# Fitting a nanobody to YbeY

A tyrosine on one helix of YbeY, a bacterial endoribonuclease, offers a binder both an aromatic ring to lean on and a hydroxyl to hydrogen-bond with. The starting nanobody meets it with framework residues and binding loops (CDRs). All structures and binding outcomes here are computed predictions, and none comes from an assay.

Target sequence: MISLSINYKVKMPLIFGGFLKKISKVTSTKLKVKKEMDVSLVFVGEMRMKKLNAIYRGQDEVTDVLSFGEVNEIVICFKQAKRQATSSDTSIKQEVGFLFSHGLLHLLGYTHNTGSKYKKMIGLQEDILKKSLKS

Starting nanobody: QVQLQESGGGLVQAGGSLRLSCAASGYTVSKYVNGWYRQAPGKEREFVAAIFTDGRAVYADSVKGRFTISRDNAKNTVYLQMNSLKPEDTAVYYCAARRSPSGRILYWGQGTQVTVSS

The predicted pose of the binder on its target:
Amino acid sequence: MISLSINYKVKMPLIFGGFLKKISKVTSTKLKVKKEMDVSLVFVGEMRMKKLNAIYRGQDEVTDVLSFGEVNEIVICFKQAKRQATSSDTSIKQEVGFLFSHGLLHLLGYTHNTGSKYKKMIGLQEDILKKSLKS
Amino acid sequence: QVQLQESGGGLVQAGGSLRLSCAASGYTVSKYVNGWYRQAPGKEREFVAAIFTDGRAVYADSVKGRFTISRDNAKNTVYLQMNSLKPEDTAVYYCAARRSPSGRILYWGQGTQVTVSS
Repeated sequence: MISLSINYKVKMPLIFGGFLKKISKVTSTKLKVKKEMDVSLVFVGEMRMKKLNAIYRGQDEVTDVLSFGEVNEIVICFKQAKRQATSSDTSIKQEVGFLFSHGLLHLLGYTHNTGSKYKKMIGLQEDILKKSLKS
Repeated sequence: QVQLQESGGGLVQAGGSLRLSCAASGYTVSKYVNGWYRQAPGKEREFVAAIFTDGRAVYADSVKGRFTISRDNAKNTVYLQMNSLKPEDTAVYYCAARRSPSGRILYWGQGTQVTVSS
């Protein structure tokens, strides 16, 4: 089972909390996660994301999501997610959920270092999001 | 305003080669994940290849060993070299960009037709 703790380092709507917990439940059920996992999700601003991306990925740029497996932590830049939602003509809720599901899959050992793994990972993100949007 | 413009499609005999180009403006190709997708008549658009920011490339199983994705950062252009073409490679080919492997596709090109005759 996945237990989710959410930390907001930026001002943003709090309505995502229930949805993000549902994504955790759907992911846990879909992938048959047997062990207890305490996952931390942190929303950050652009400056903090840029620093983290530079330190851990060597890229002095804002990115959308980073995952840290040793501490089961996922970091999302809310402002970047908002821009991506606009550019892809989707809601902020859907984009944040899509990014969070990607972070969860990485913590569960999924990668995208081959074409089949990349396609599978994107497909899982889409399926988890679709199931989590159902009431 | 981001634009992706594909070129280099056409008619080719089976076993032949084509090189597709995707000229990008409004973003820097080396800082994004760039990819190629294709759509055959009556089918869903499918993944072909992607090149990540670190230069690593991934391919669909159906094209691995025959297709090569690359980029020219000075020209801000992404390429797809297609060798040993088969009739089943016939499709409209689209280039696309994501900010990272994690997000949705942000930008699509208009597509270029590739037709492989037997």

Numbering runs sequentially along each chain, without an antibody scheme.

## CDR1 and CDR3

Problem: What happens when the binder's CDR1 takes Val33 to Phe?

Solution: Computed binding goes down sharply. Valine only grazes that tyrosine, target Tyr118, while phenylalanine rests against it. However, binder Phe52 and Val58 lose Tyr118, and binder Arg104 loses its salt bridge to target Glu95, suggesting that the ring unsettles the wider interface.

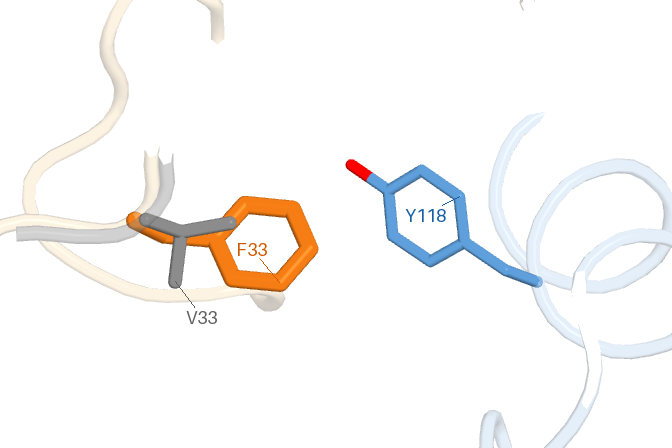
Val33 to Phe, with the old side chain gray, the new one orange and target Tyr118 blue. Only one of the repeated predictions is pictured each time, with dashes for its possible hydrogen bonds; the text counts only contacts that most of the models share.

Problem: How does Lys31 to Val in CDR1 fare alongside Ser102 to Leu and Arg104 to Asn in CDR3?

Solution: The trio sends computed binding far down. Leu102 reaches target Tyr118, Met121 and Ile122 but gives up serine's hydrogen bond to Asp64. Val31 and Asn104 still touch target Glu61 and Glu95, respectively, without the former salt bridges. No single change can be blamed.

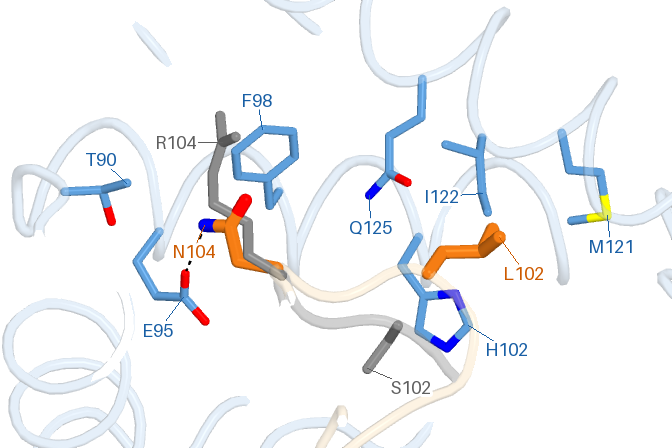
Ser102 to Leu and Arg104 to Asn, with target Glu95, Phe98, His102 and Ile122.

Problem: What about Arg99 to Tyr, Ser100 to Thr and Tyr107 to Pro, all in CDR3?

Solution: Computed binding drops steeply, and the nanobody cannot be placed reliably. Previously, Arg99 hydrogen-bonded to the backbone of target Val62, Ser100 bonded to target Asp64, and Tyr107 touched target Ser87. Disturbing these anchors may cost the loop its position.

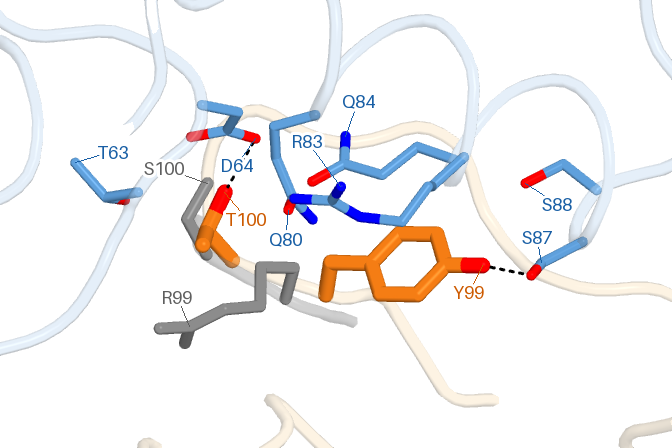
Arg99 to Tyr and Ser100 to Thr, with target Asp64, Gln80 and Gln84.

Problem: What follows from Ala50 to Gly in CDR2, with Arg104 to Ser and Tyr107 to Asp in CDR3?

Solution: Computed binding falls a long way, leaving no trustworthy pose. Ala50 only brushed target Tyr118, but Arg104 paired with target Glu95 and lay against Phe98, which short serine is unlikely to match. Removing the ring beside target Ser87 may also contribute.

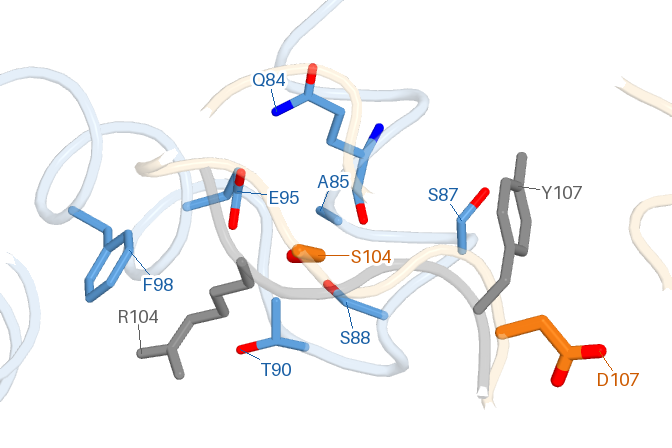
Arg104 to Ser and Tyr107 to Asp, overlaid on the earlier pose with target Ser87, Glu95 and Phe98.

Problem: How does CDR3 respond to Pro101 to Gly?

Solution: Computed binding goes down heavily, and the pose becomes uncertain. Proline sat against target His112 while restricting the loop's backbone. Glycine offers neither that surface nor that stiffness.

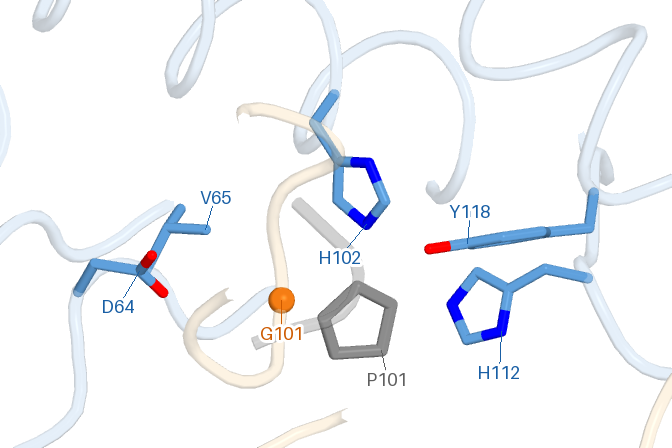
Pro101 to Gly, overlaid on the earlier pose with target His102, His112 and Tyr118.

Problem: And Pro101 to Leu?

Solution: Again computed binding is far lower, with no dependable pose. Leucine has nonpolar surface to offer target His112, so the two trials together suggest that proline's compact shape or rigidity matters.

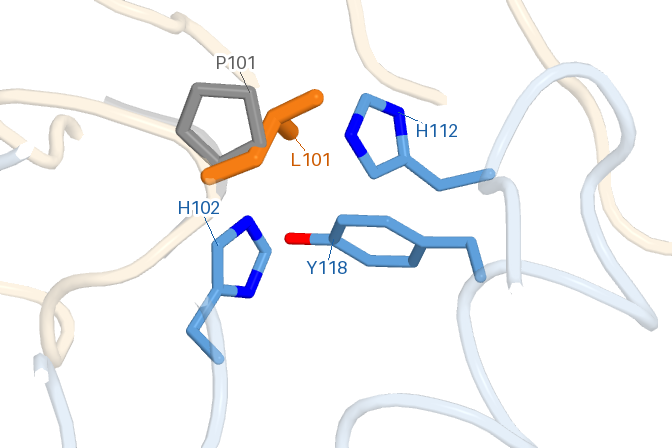
Pro101 to Leu, with target His102, His112 and Tyr118.

Problem: What does the neighboring change, Ser102 to Asn, do alone?

Solution: It takes computed binding down sharply, and no clear placement emerges. Serine touched target His102 and hydrogen-bonded to Asp64 and, through its backbone, Gln125. Asparagine is also polar, so its extra bulk is the likelier trouble.

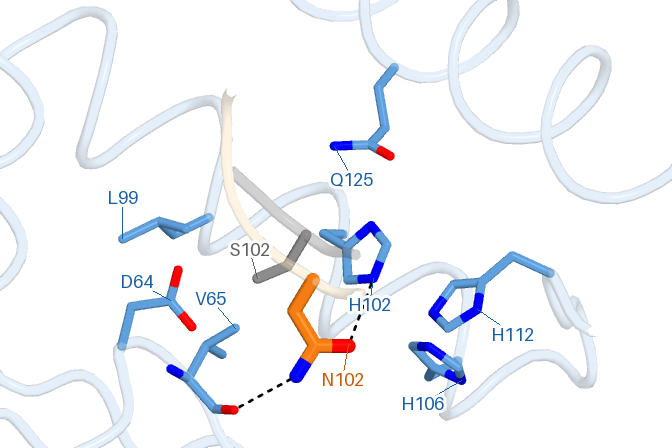
Ser102 to Asn, with target Asp64, His102 and Gln125.

## CDR2 and its partners

Problem: With the starting nanobody still the best design so far, what comes of Phe52 to Trp in CDR2?

Solution: Computed binding goes down. Tryptophan keeps the contact with target Tyr118 and adds His112, but binder Val58 loses Tyr118 and binder Arg98 loses target Ile122. The larger ring may gain its contact at their expense.

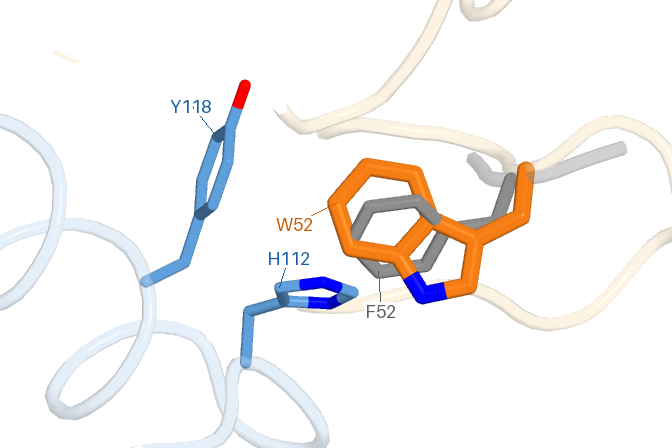
Phe52 to Trp, with target His112 and Tyr118.

Problem: One position along, does Thr53 to Asp matter?

Solution: Computed binding holds about level. Aspartate keeps the hydrogen bond to target Gln59 and adds a salt bridge to Arg57, perhaps offset by the cost of pulling charges away from water. The change is not kept.

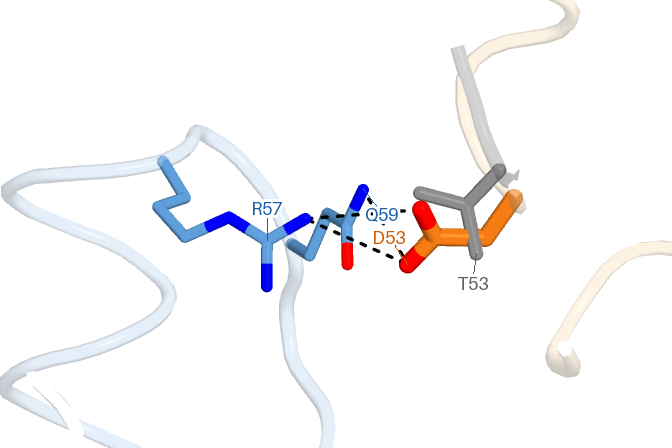
Thr53 to Asp, with target Arg57 and Gln59.

Problem: How does Val58 to Ile in CDR2 fare alongside Ser102 to Ala and Arg104 to Tyr in CDR3?

Solution: Computed binding goes up, and all three changes enter the best design so far. Ile58 covers the same target residues as valine: Asn113, Thr114, Gly115 and Tyr118. Ala102 gives up the bond to target Asp64 but keeps the His102 contact and the backbone bond to Gln125. Tyr104 trades the salt bridge for packing across target Thr90, Glu95 and Phe98.

Elsewhere, the backbone of binder Pro101 gains a hydrogen bond to Tyr118, while binder Phe52 leaves that ring. A closer shape match may outweigh the lost bonds, though no change can be credited alone.

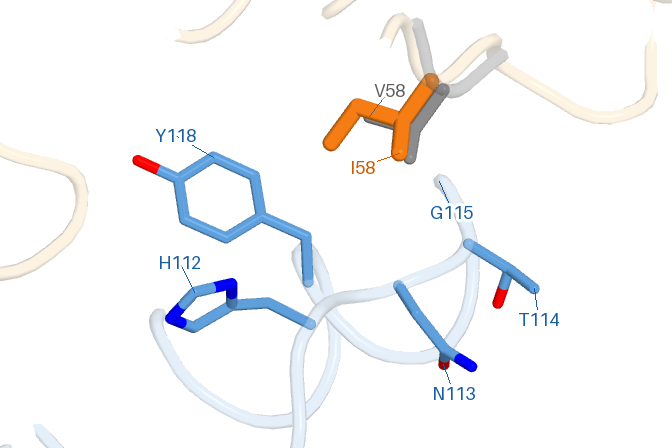
Val58 to Ile, with target Asn113, Thr114, Gly115 and Tyr118.

Problem: On this new background, what does Thr53 to Ser do?

Solution: Computed binding is essentially unchanged, and threonine stays. Both residues hydrogen-bond to target Gln59, so threonine's methyl group seems dispensable.

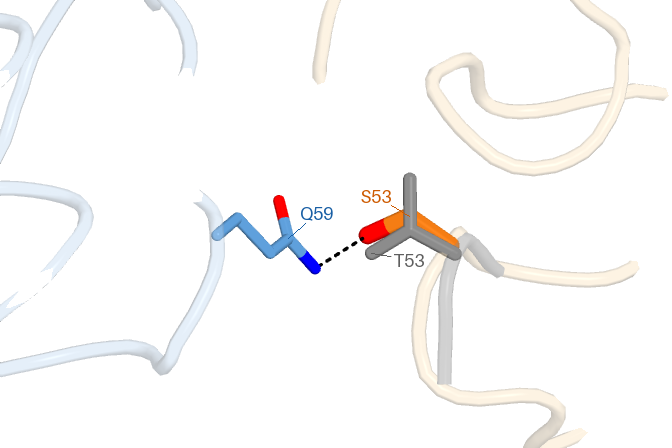
Thr53 to Ser, with target Gln59.

## Across the binding loops

Problem: What is the effect of Leu106 to Phe in CDR3?

Solution: Computed binding plunges. Leucine nestled against target Gln84 and Ser87, whereas phenylalanine merely skims Ile122. Some contacts return elsewhere, but binder Lys31 and Thr53 lose their packing on target Glu61 and bond to Gln59, respectively, suggesting that the whole nanobody shifts.

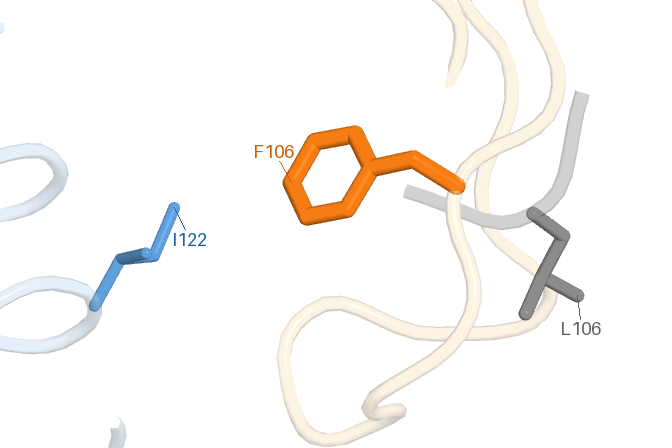
Leu106 to Phe, with target Ile122 and the old binder overlaid on the new pose.

Problem: What if Lys31 to Tyr, Thr53 to Ser and Ala102 to Gln come together, one in each CDR?

Solution: Computed binding goes far down, with no reliable pose. Ser53 was neutral alone, which points toward the other changes. Tyr31 cannot form a salt bridge with target Glu61, and Gln102 may be too long for alanine's place beside target His102.

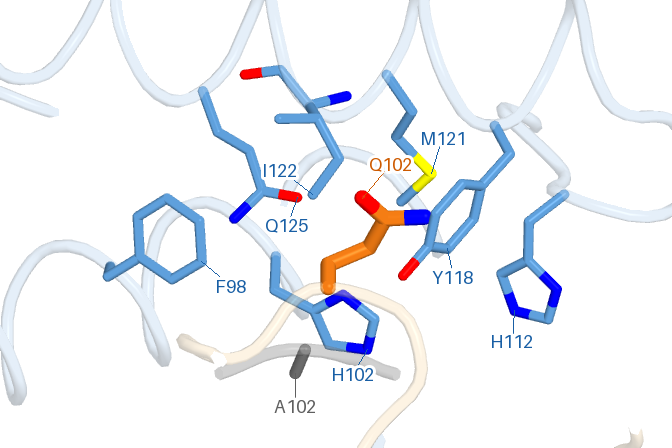
Ala102 to Gln, with target His102, Ile122 and Gln125.

Problem: How does CDR2 take Ile58 to Gln?

Solution: Computed binding falls steeply, and the placement is unresolved. Isoleucine lay along target Asn113 to Gly115 and against Tyr118. Flexible, polar glutamine probably fits that surface less well than a branched hydrocarbon.

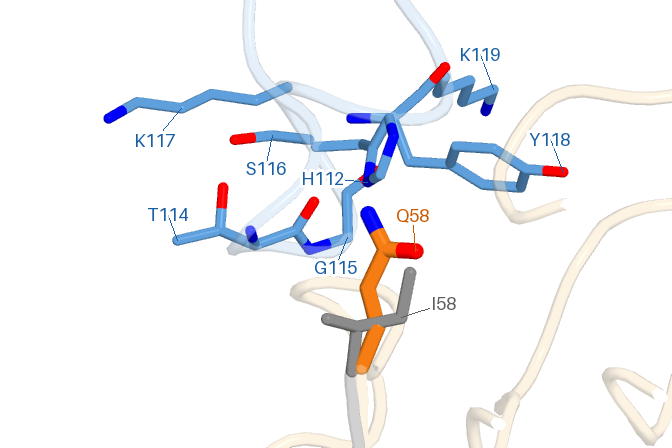
Ile58 to Gln, overlaid on the earlier pose with target Thr114, Gly115 and Tyr118.

Problem: What does Val33 to Phe in CDR1 do to the best design so far?

Solution: This time computed binding goes up, and the change is kept. Valine had no consistent target contact here. Phenylalanine settles against target Tyr118, and binder Phe52 picks up target His112.

Both contacts also appeared in the first trial, but now they come without the losses. Phe52 has already left Tyr118, Ile58 holds on to it, and position 104 has no salt bridge to lose. The earlier changes plausibly make room for the ring.

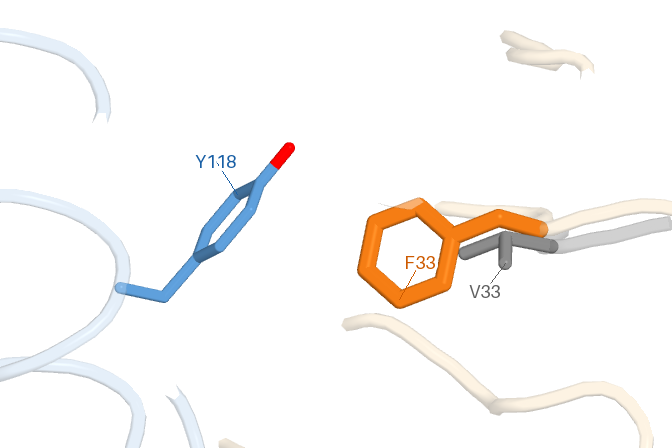
Val33 to Phe, with target Tyr118.

## The whole interface

The best design overall carries Val33 to Phe, Val58 to Ile, Ser102 to Ala and Arg104 to Tyr. Its computed binding is far above the start's, and its interface is predicted with confidence.

Final nanobody: QVQLQESGGGLVQAGGSLRLSCAASGYTVSKYFNGWYRQAPGKEREFVAAIFTDGRAIYADSVKGRFTISRDNAKNTVYLQMNSLKPEDTAVYYCAARRSPAGYILYWGQGTQVTVSS

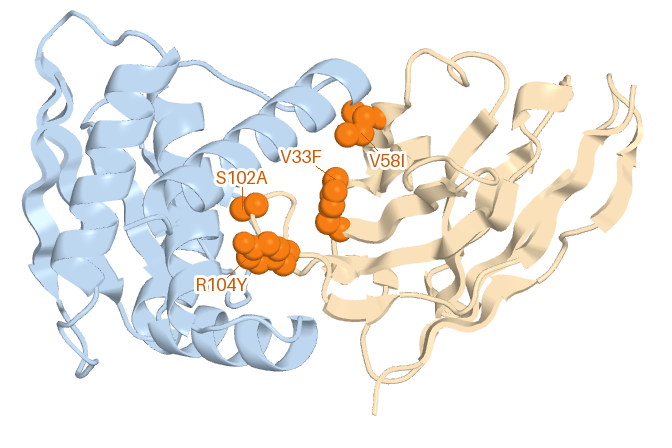
The final complex, with the target pale blue, the binder pale orange and the changed side chains as orange spheres.

The predictions favor a nonpolar collar around target Tyr118, built from binder Phe33, framework Phe47 and branched Ile58, with Arg98 supplying a hydrogen bond. Phe33 helps only in the background containing Ile58, Ala102 and Tyr104.

In CDR3, they favor proline at 101 against target His112, a small residue at 102 beside target His102, and leucine at 106 against target Gln84 and Ser87. Tyrosine at 104 suits the patch around target Phe98, at least with its companion changes. Binder Arg99 and Ser100 remain as polar anchors, while position 53 accepts threonine, serine or aspartate as a partner for target Gln59.

The predictions argue against replacing Pro101, enlarging residue 102, putting polar glutamine at 58, or introducing bulkier rings at 52 and 106. On this surface, a new contact has to be weighed against the ones it displaces.